# Shaping a minibinder against a CBS domain protein

We begin with a 94-residue minibinder that lays two helices against its target, a CBS domain-containing protein from Nitrospirota.

The target sequence: MPTQTMPGVPAGGLKTIGQIHPTNDLVFRKGQNALGIAVELLTSHTPGAPVVDEQNVFIGFVSEFDILRALQAQRDLSRLRAEDIMANDRIAVTESTTIEEAVKLMEEKRLLNLPVVRNGTVGYSITRHDLLRAWIGLGVDIENAGS

The starting binder: SSGARVKYVELVFSILLEEFEIHAKYDNAEKIAKLFRRHMNFMDKLAERSIKQVKDDPEAVKEIRKILKEYKKKLKKGFKDFEKRDKKEKKKNN

Backbone model:
Amino acid sequence: MPTQTMPGVPAGGLKTIGQIHPTNDLVFRKGQNALGIAVELLTSHTPGAPVVDEQNVFIGFVSEFDILRALQAQRDLSRLRAEDIMANDRIAVTESTTIEEAVKLMEEKRLLNLPVVRNGTVGYSITRHDLLRAWIGLGVDIENAGS
Amino acid sequence: SSGARVKYVELVFSILLEEFEIHAKYDNAEKIAKLFRRHMNFMDKLAERSIKQVKDDPEAVKEIRKILKEYKKKLKKGFKDFEKRDKKEKKKNN
Repeated sequence: MPTQTMPGVPAGGLKTIGQIHPTNDLVFRKGQNALGIAVELLTSHTPGAPVVDEQNVFIGFVSEFDILRALQAQRDLSRLRAEDIMANDRIAVTESTTIEEAVKLMEEKRLLNLPVVRNGTVGYSITRHDLLRAWIGLGVDIENAGS
Repeated sequence: SSGARVKYVELVFSILLEEFEIHAKYDNAEKIAKLFRRHMNFMDKLAERSIKQVKDDPEAVKEIRKILKEYKKKLKKGFKDFEKRDKKEKKKNN
């Protein structure tokens, strides 16, 4: 059956997460220092990233707000690890998930980032920026200027 | 105080080196190159900001510049060591 094109998306173009060139491939490790995590979030310009263990099993998610929450509680980031501050919710999508499905999930769960499971591991996440760029046909070959 | 700022800069830089080594065990060359560039740039920016904060204390300024040079050298060495391991792994797999 012929594939129906979407407005603003090139014919035969982006329909799934796996077709998006991600702007954020940040992944944190269990045991990583929370102050270092804060630096990585700031320097990569991403609101959050998944946390994995030594087997790349997705175990949690750290956002900028998780860092701010720790600071509000007057905790010393330099003495905290990823697993001490992460959210334990493991909301993720796969590379076969459609862009529309991903948008619905982001809306329902009020998420800024969606970790992507690939071959049983988490290697990157998709932002609202990535989904918007892909949906309107600007996602292919757009690179991270200013990173 | 100026002394507290100097200690904080060194603590942050030491954490960034530790973080780099963690990522270097698991991440590919492209990710590690990005991390290296981000850490080098952040070290420069934090040192610059910190020097402005302690500008009235010449010894603190001097110490921050020394720490910056020392830790950038360590990070560069860490990246070179990663590149050697990565090249060796590619050779082994060919």

The binder's first helix runs along the target's helical Leu35, Gly36, Val39 and Glu40, and reaches Arg29, Gln32 and Asn33 in the adjoining loop. Its second helix stretches from the target's Asp25 to Thr43 and Ser44.

All structures and binding outcomes here are computed, not measured. We compare each design with the template, the best design so far.

## Leu11 to His

The binder's Leu11, on the first helix, only grazes the target's Ser78. If we introduce His, what we see is looser predicted binding.

The histidine rests against Ser78 and hydrogen-bonds to it, so the contacts don't explain the loss. We keep the template.

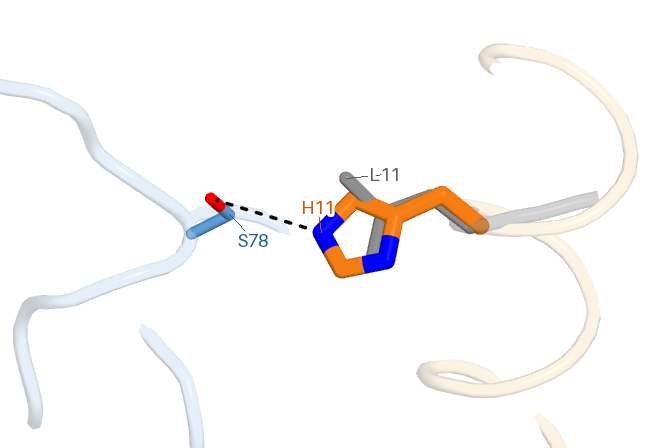
Leu11 to His beside the target's Ser78, with the old side chain gray, the new one orange and target residues blue. Throughout, dashed lines are the polar contacts of just the one model drawn; the description keeps to bonds found in a majority of the models.

## Ile15 to Leu, Leu35 to Met

The binder's Ile15 lies against the target's Asn33 and Leu35, while its own Leu35, on the second helix, meets the target's Glu40. Our model estimates that Leu at 15 with Met at 35 greatly diminishes binding.

No reliable pose emerges. Both changes stay hydrophobic, so shape may matter, though we can't say at which site.

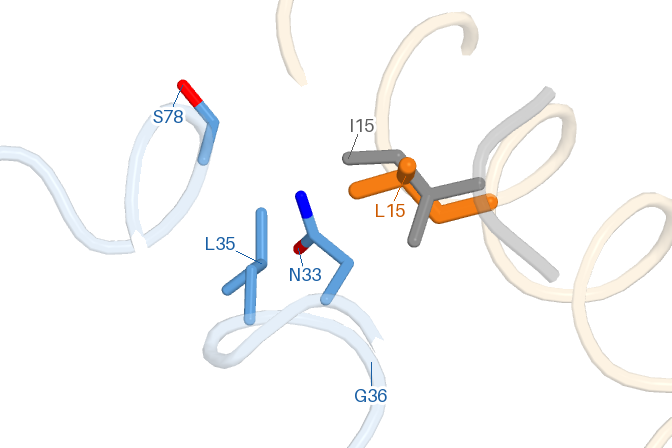
Ile15 to Leu, with the target's Asn33, Leu35, Gly36 and Ser78.

## Tyr8 to Lys, Lys34 to Tyr

The binder's Tyr8 brushes the target's Leu35, and Lys34 forms a salt bridge with the target's Asp25. With Lys at 8 and Tyr at 34, the design is predicted to perform far worse than the template.

Its placement is uncertain. Tyrosine cannot supply the positive charge that pairs with Asp25, a plausible cost, although the change at 8 may contribute.

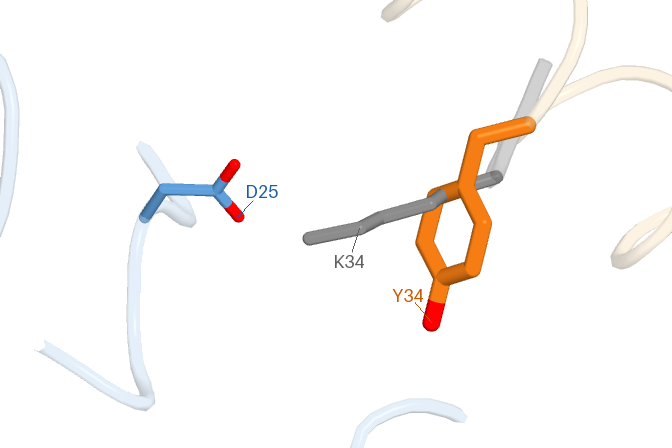
Lys34 to Tyr, near the target's Asp25.

## Lys31 to Gly, Arg38 to Tyr

On the binder's second helix, Lys31 hydrogen-bonds to the backbone of the target's Asp25, and Arg38 leans on the target's Thr43 and Ser44. If we introduce Gly and Tyr respectively, we get much looser predicted binding.

The model finds no dependable arrangement. Glycine removes the side chain that reached Asp25 and tends to destabilize helices, but either change could be responsible.

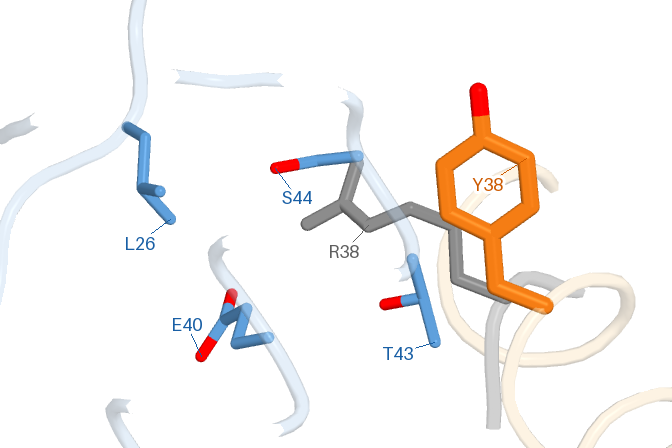
Arg38 to Tyr, with the target's Leu26, Glu40, Thr43 and Ser44.

## Leu16 to Met, Leu35 to Lys

The binder's Leu16 contacts the target's Val39, and its Leu35 contacts the target's Glu40. Our model estimates that Met at 16 with Lys at 35 sharply diminishes binding.

A lysine near Glu40 sounds attractive, yet the complex has no trustworthy pose. Perhaps one or both leucines help hold the binder's helices in position.

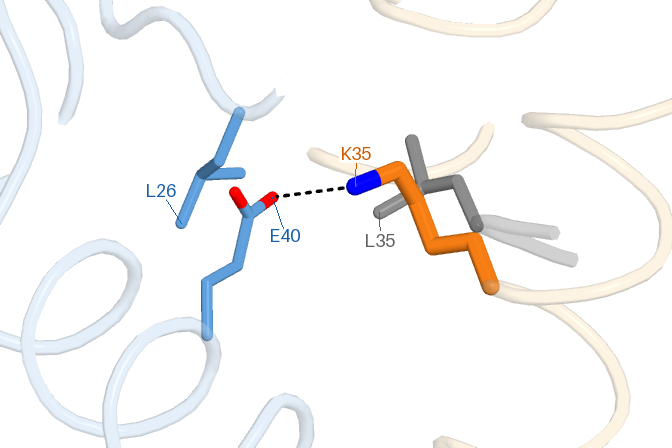
Leu35 to Lys, near the target's Leu26 and Glu40.

## Lys31 to Arg, Phe42 to Leu

The binder's Lys31 holds the backbone of the target's Asp25, and Phe42 covers the target's Val39 and Thr43. The design with Arg31 and Leu42 is expected to perform far worse than the template.

Arg31 keeps that bond, adds a salt bridge to Asp25 and reaches the target's Gly123 backbone. Leu42 retains phenylalanine's partners. Elsewhere contacts shift, with the binder's Leu16 leaving Val39 and His23 losing its bond to the target's Glu40. That rearrangement may outweigh the local gains.

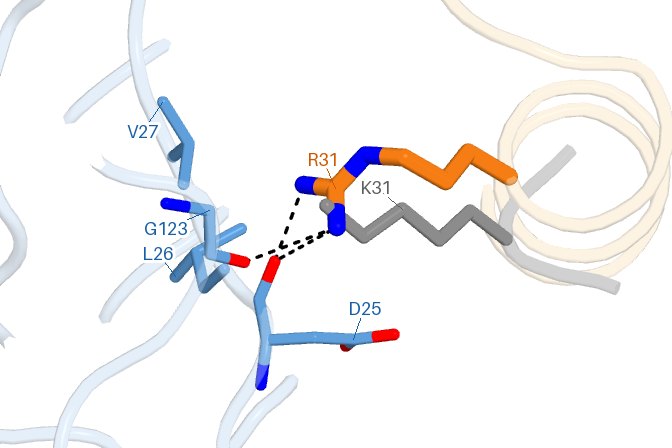
Lys31 to Arg, with the target's Asp25, Leu26, Val27 and Gly123.

## Glu19 to Tyr

The binder's Glu19, on the first helix, hydrogen-bonds to the target's Gln32 and sits against Gly36 and the similarly charged Glu40. If we introduce Tyr, we see tighter predicted binding.

The ring lies against the target's Phe28, Gln32 and Glu40. The binder's Arg38 and His39 gain hydrogen bonds to the target's Thr43 and Glu40 respectively, while its His23 lets go of Glu40. Relief of charge repulsion is the likely benefit. This becomes our template.

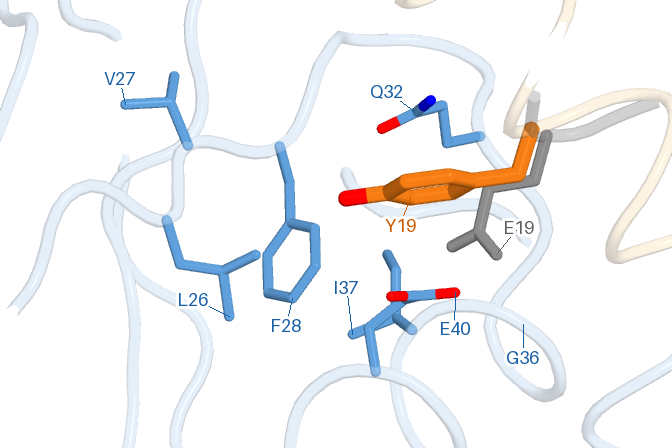
Glu19 to Tyr, among target residues including Phe28, Gln32, Gly36 and Glu40.

## Lys31 to His, Leu35 to Tyr

The binder's Lys31 still bonds to the target's Asp25 backbone, while its Leu35 now just skims the target's Glu40. Our model estimates that His at 31 with Tyr at 35 greatly diminishes binding.

We get no convincing pose. Histidine lacks lysine's reach and dependable charge, which may matter, as may the change at 35. The template stays.

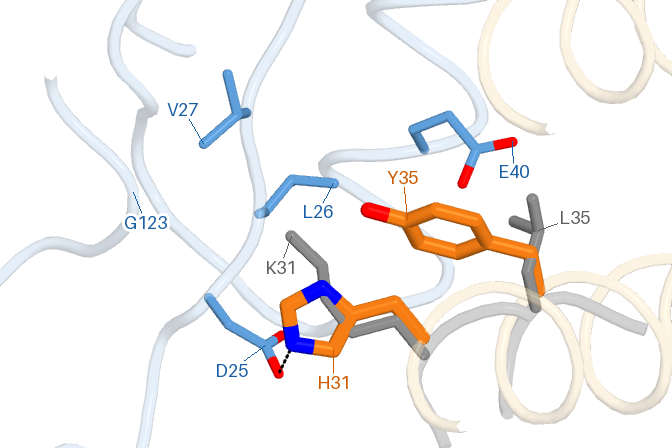
Lys31 to His and Leu35 to Tyr, near target residues including Asp25, Glu40 and Gly123.

## Leu16 to Phe, Lys34 to Arg

The binder's Leu16 meets the target's Val39, and Lys34 pairs with the target's Asp25. With Phe16 and Arg34, the design is predicted to perform worse than the template.

Both contacts survive, so they offer no explanation. The ring may be too bulky beside Val39, but that is not tested alone.

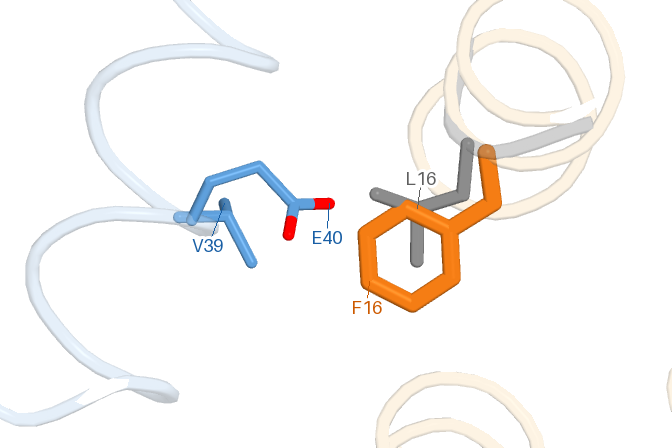
Leu16 to Phe, beside the target's Val39 and Glu40.

## Arg49 to Gln

The binder's Arg49, farther along the second helix, has no lasting contact with the target. If we introduce Gln, predicted binding holds about steady.

Glutamine makes no consistent contact either, as we might expect away from the interface. We don't carry it forward.

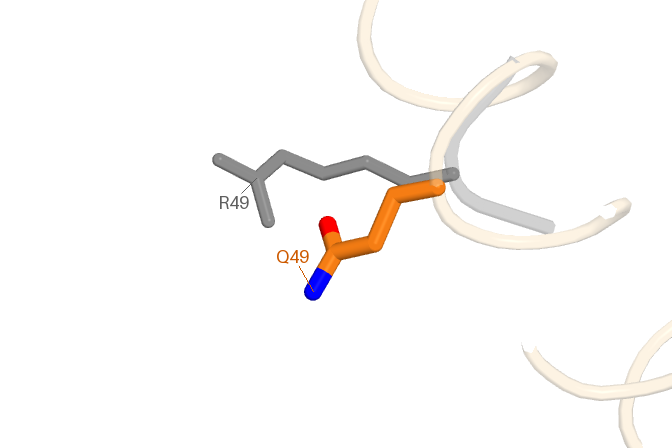
Arg49 to Gln, with no target residue close enough to draw.

## Ile15 to Leu, Ile22 to Lys

The binder's Ile15 rests on the target's Asn33 and Leu35, and Ile22 lightly touches the target's Arg29 and Gln32. Our model estimates that Leu15 with Lys22 severely diminishes binding.

The binder cannot be placed with confidence. Lysine could repel Arg29, but Leu15 has now appeared in two such designs, so both are suspects.

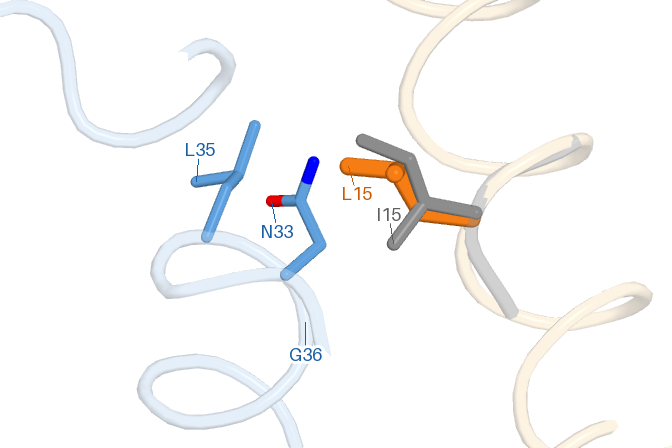
Ile15 to Leu, laid onto the earlier design's pose, with the target's Asn33, Leu35 and Gly36.

## Glu30 to Gln, Lys31 to Phe

The binder's Glu30 has no regular partner on the target, while Lys31 bonds to the target's Asp25 backbone. The design with Gln30 and Phe31 is predicted to perform far worse than the template.

The pose is unresolved. Phenylalanine's ring cannot donate that hydrogen bond, making it the likelier cause.

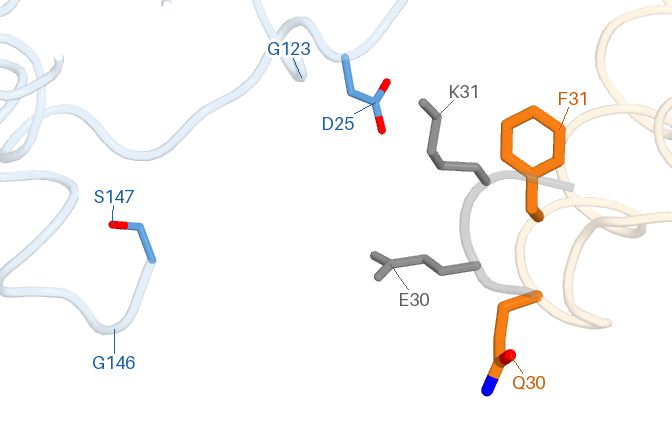
Glu30 to Gln and Lys31 to Phe, with the target's Asp25, Gly123, Gly146 and Ser147.

## Lys31 to Leu, Leu35 to Ile

Again we start from the binder's Lys31 on the target's Asp25, and its Leu35 at the fringe of the target's Glu40. If we introduce Leu31 and Ile35, we see much looser predicted binding.

Leu31 touches Asp25 without a hydrogen bond, and Ile35 makes no stable target contact. A greasy side chain probably suits this acidic spot poorly, though isoleucine may share the blame.

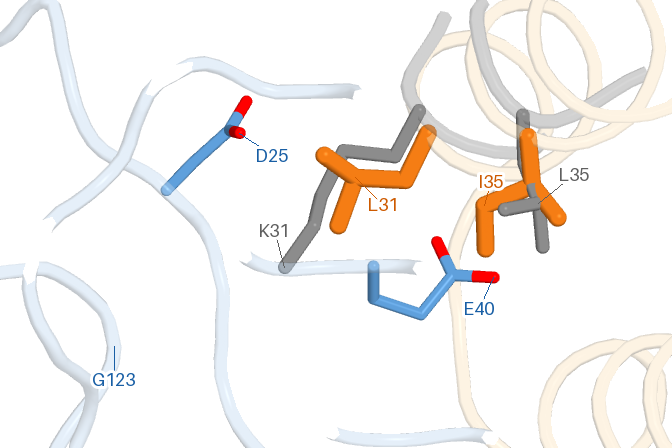
Lys31 to Leu and Leu35 to Ile, with the target's Asp25, Glu40 and Gly123.

## Tyr19 to Asn, His39 to Ile

The binder's Tyr19 lies against the target's Phe28, Gln32 and Glu40, and its His39 hydrogen-bonds to Glu40. Our model estimates that Asn19 with Ile39 boosts binding.

Asn19 stays against Gln32 and bonds to the target's Asn33 backbone. Ile39 has no persistent target contact, and the binder's Arg38 loses polar links to the target's Glu40 and Thr43. Meanwhile, the binder's Ile22 settles onto the target's Arg29 and Gln32. A compact, neutral amide may seat the first helix better, though Ile39 could help indirectly. Both enter the template.

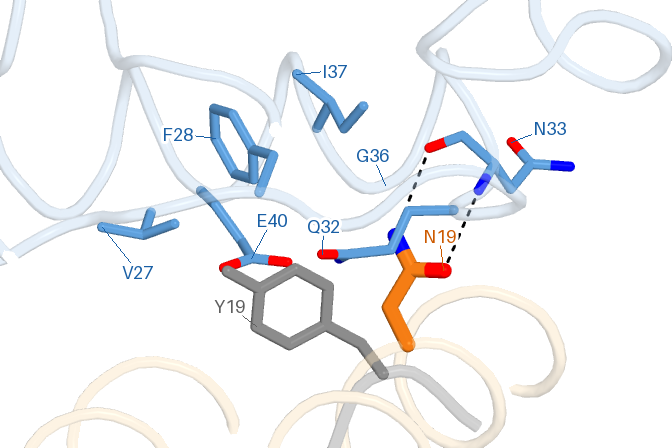
Tyr19 to Asn, among target residues including Phe28, Gln32, Asn33 and Glu40.

## Tyr26 to Asp, Lys31 to Ser

The binder's Tyr26 rests on the target's Arg29, and Lys31 now bonds to the backbones of the target's Asp25 and Gly123. With Asp26 and Ser31, the design is expected to perform far worse than the template.

Asp26 makes a salt bridge with Arg29, and Ser31 hydrogen-bonds to Asp25. These apparently cannot replace the ring's broad surface, the lysine's backbone bonds, or both. The template stands.

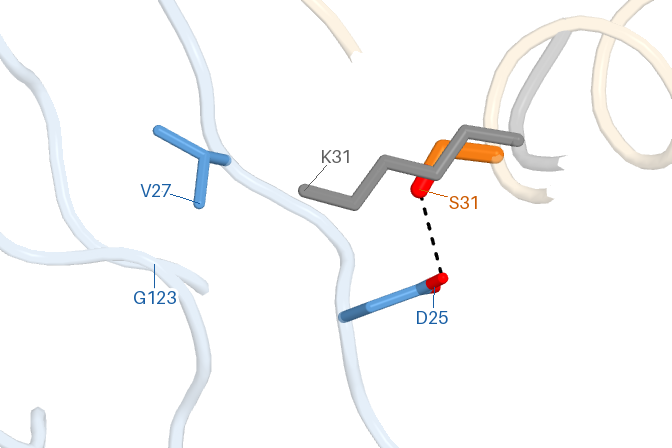
Lys31 to Ser, with the target's Asp25, Val27 and Gly123.

## Ile15 to Ala, Lys34 to Arg

The binder's Ile15 contacts the target's Asn33, Leu35 and Ser78, while Lys34 pairs with the target's Asp25. If we introduce Ala15 and Arg34, we see tighter predicted binding.

Alanine keeps Asn33 and Leu35, and arginine keeps the salt bridge. The binder's Val12 now reaches the target's Leu35, and Asn19 gains a backbone hydrogen bond with the target's Gln32, although the binder's His23 and Leu35 no longer lean on Glu40. Less bulk at 15 may let the helix settle closer, but we cannot separate that from arginine's effect. We carry both forward.

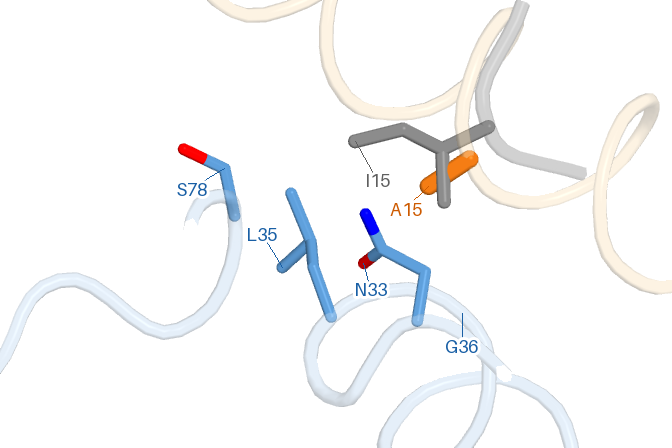
Ile15 to Ala, with the target's Asn33, Leu35, Gly36 and Ser78.

## Ala15 to Ile, Asn19 to His

The binder's Ala15 touches the target's Asn33 and Leu35, and Asn19 hydrogen-bonds with the target's Gln32, Asn33 and Glu40. Our model estimates that Ile15 with His19 diminishes binding.

Ile15 regains the target's Ser78. His19 bonds to Gln32 and Glu40 and meets the target's Phe28, Gly36 and Ile37, but gives up Asn33. The binder's Val12 leaves the target's Leu35, and its Glu18 loses a salt bridge to the target's Arg81. The larger side chains may be displacing the helix. We keep the template.

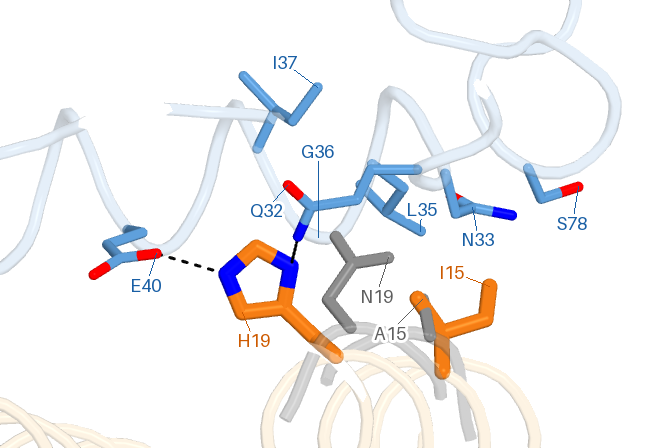
Ala15 to Ile and Asn19 to His, among target residues including Gln32, Asn33, Leu35 and Glu40.

## What this target wants

The best design carries Ile15 to Ala, Glu19 to Asn, Lys34 to Arg and His39 to Ile. It has a confidently modelled interface and is predicted to bind far better than the start.

Its sequence: SSGARVKYVELVFSALLENFEIHAKYDNAEKIARLFRRIMNFMDKLAERSIKQVKDDPEAVKEIRKILKEYKKKLKKGFKDFEKRDKKEKKKNN

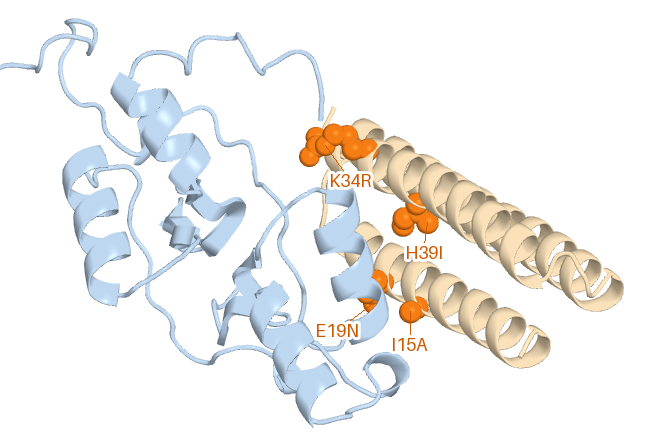
The final complex, with the target pale blue, the binder pale orange and side chains that differ from the start as orange spheres.

On the binder's first helix, the predictions favor a small residue at 15 against the target's Asn33 and Leu35, and a neutral hydrogen-bonding residue at 19, where Asn links Gln32, Asn33 and Glu40. The binder's Val12, Leu16 and Phe42 supply hydrophobic cover for the target's Leu35, Val39 and Thr43. Its Ile22 and Tyr26 lie against the target's Arg29, His23 bonds to Gln32 and Glu40, and Glu18 pairs with Arg81.

On the second helix, they favor keeping Lys31 and a positive charge at 34 facing the target's Asp25, with Arg38 over Thr43 and Ser44.

They argue against an acidic residue at 19 beside the target's Glu40, against Leu at 15, and against replacing the binder's Lys31 or Leu35. All but the first of these cautions come from paired changes, so they are less certain. Throughout, the predictions seem to favor a well-seated pair of helices over any single added hydrogen bond or salt bridge.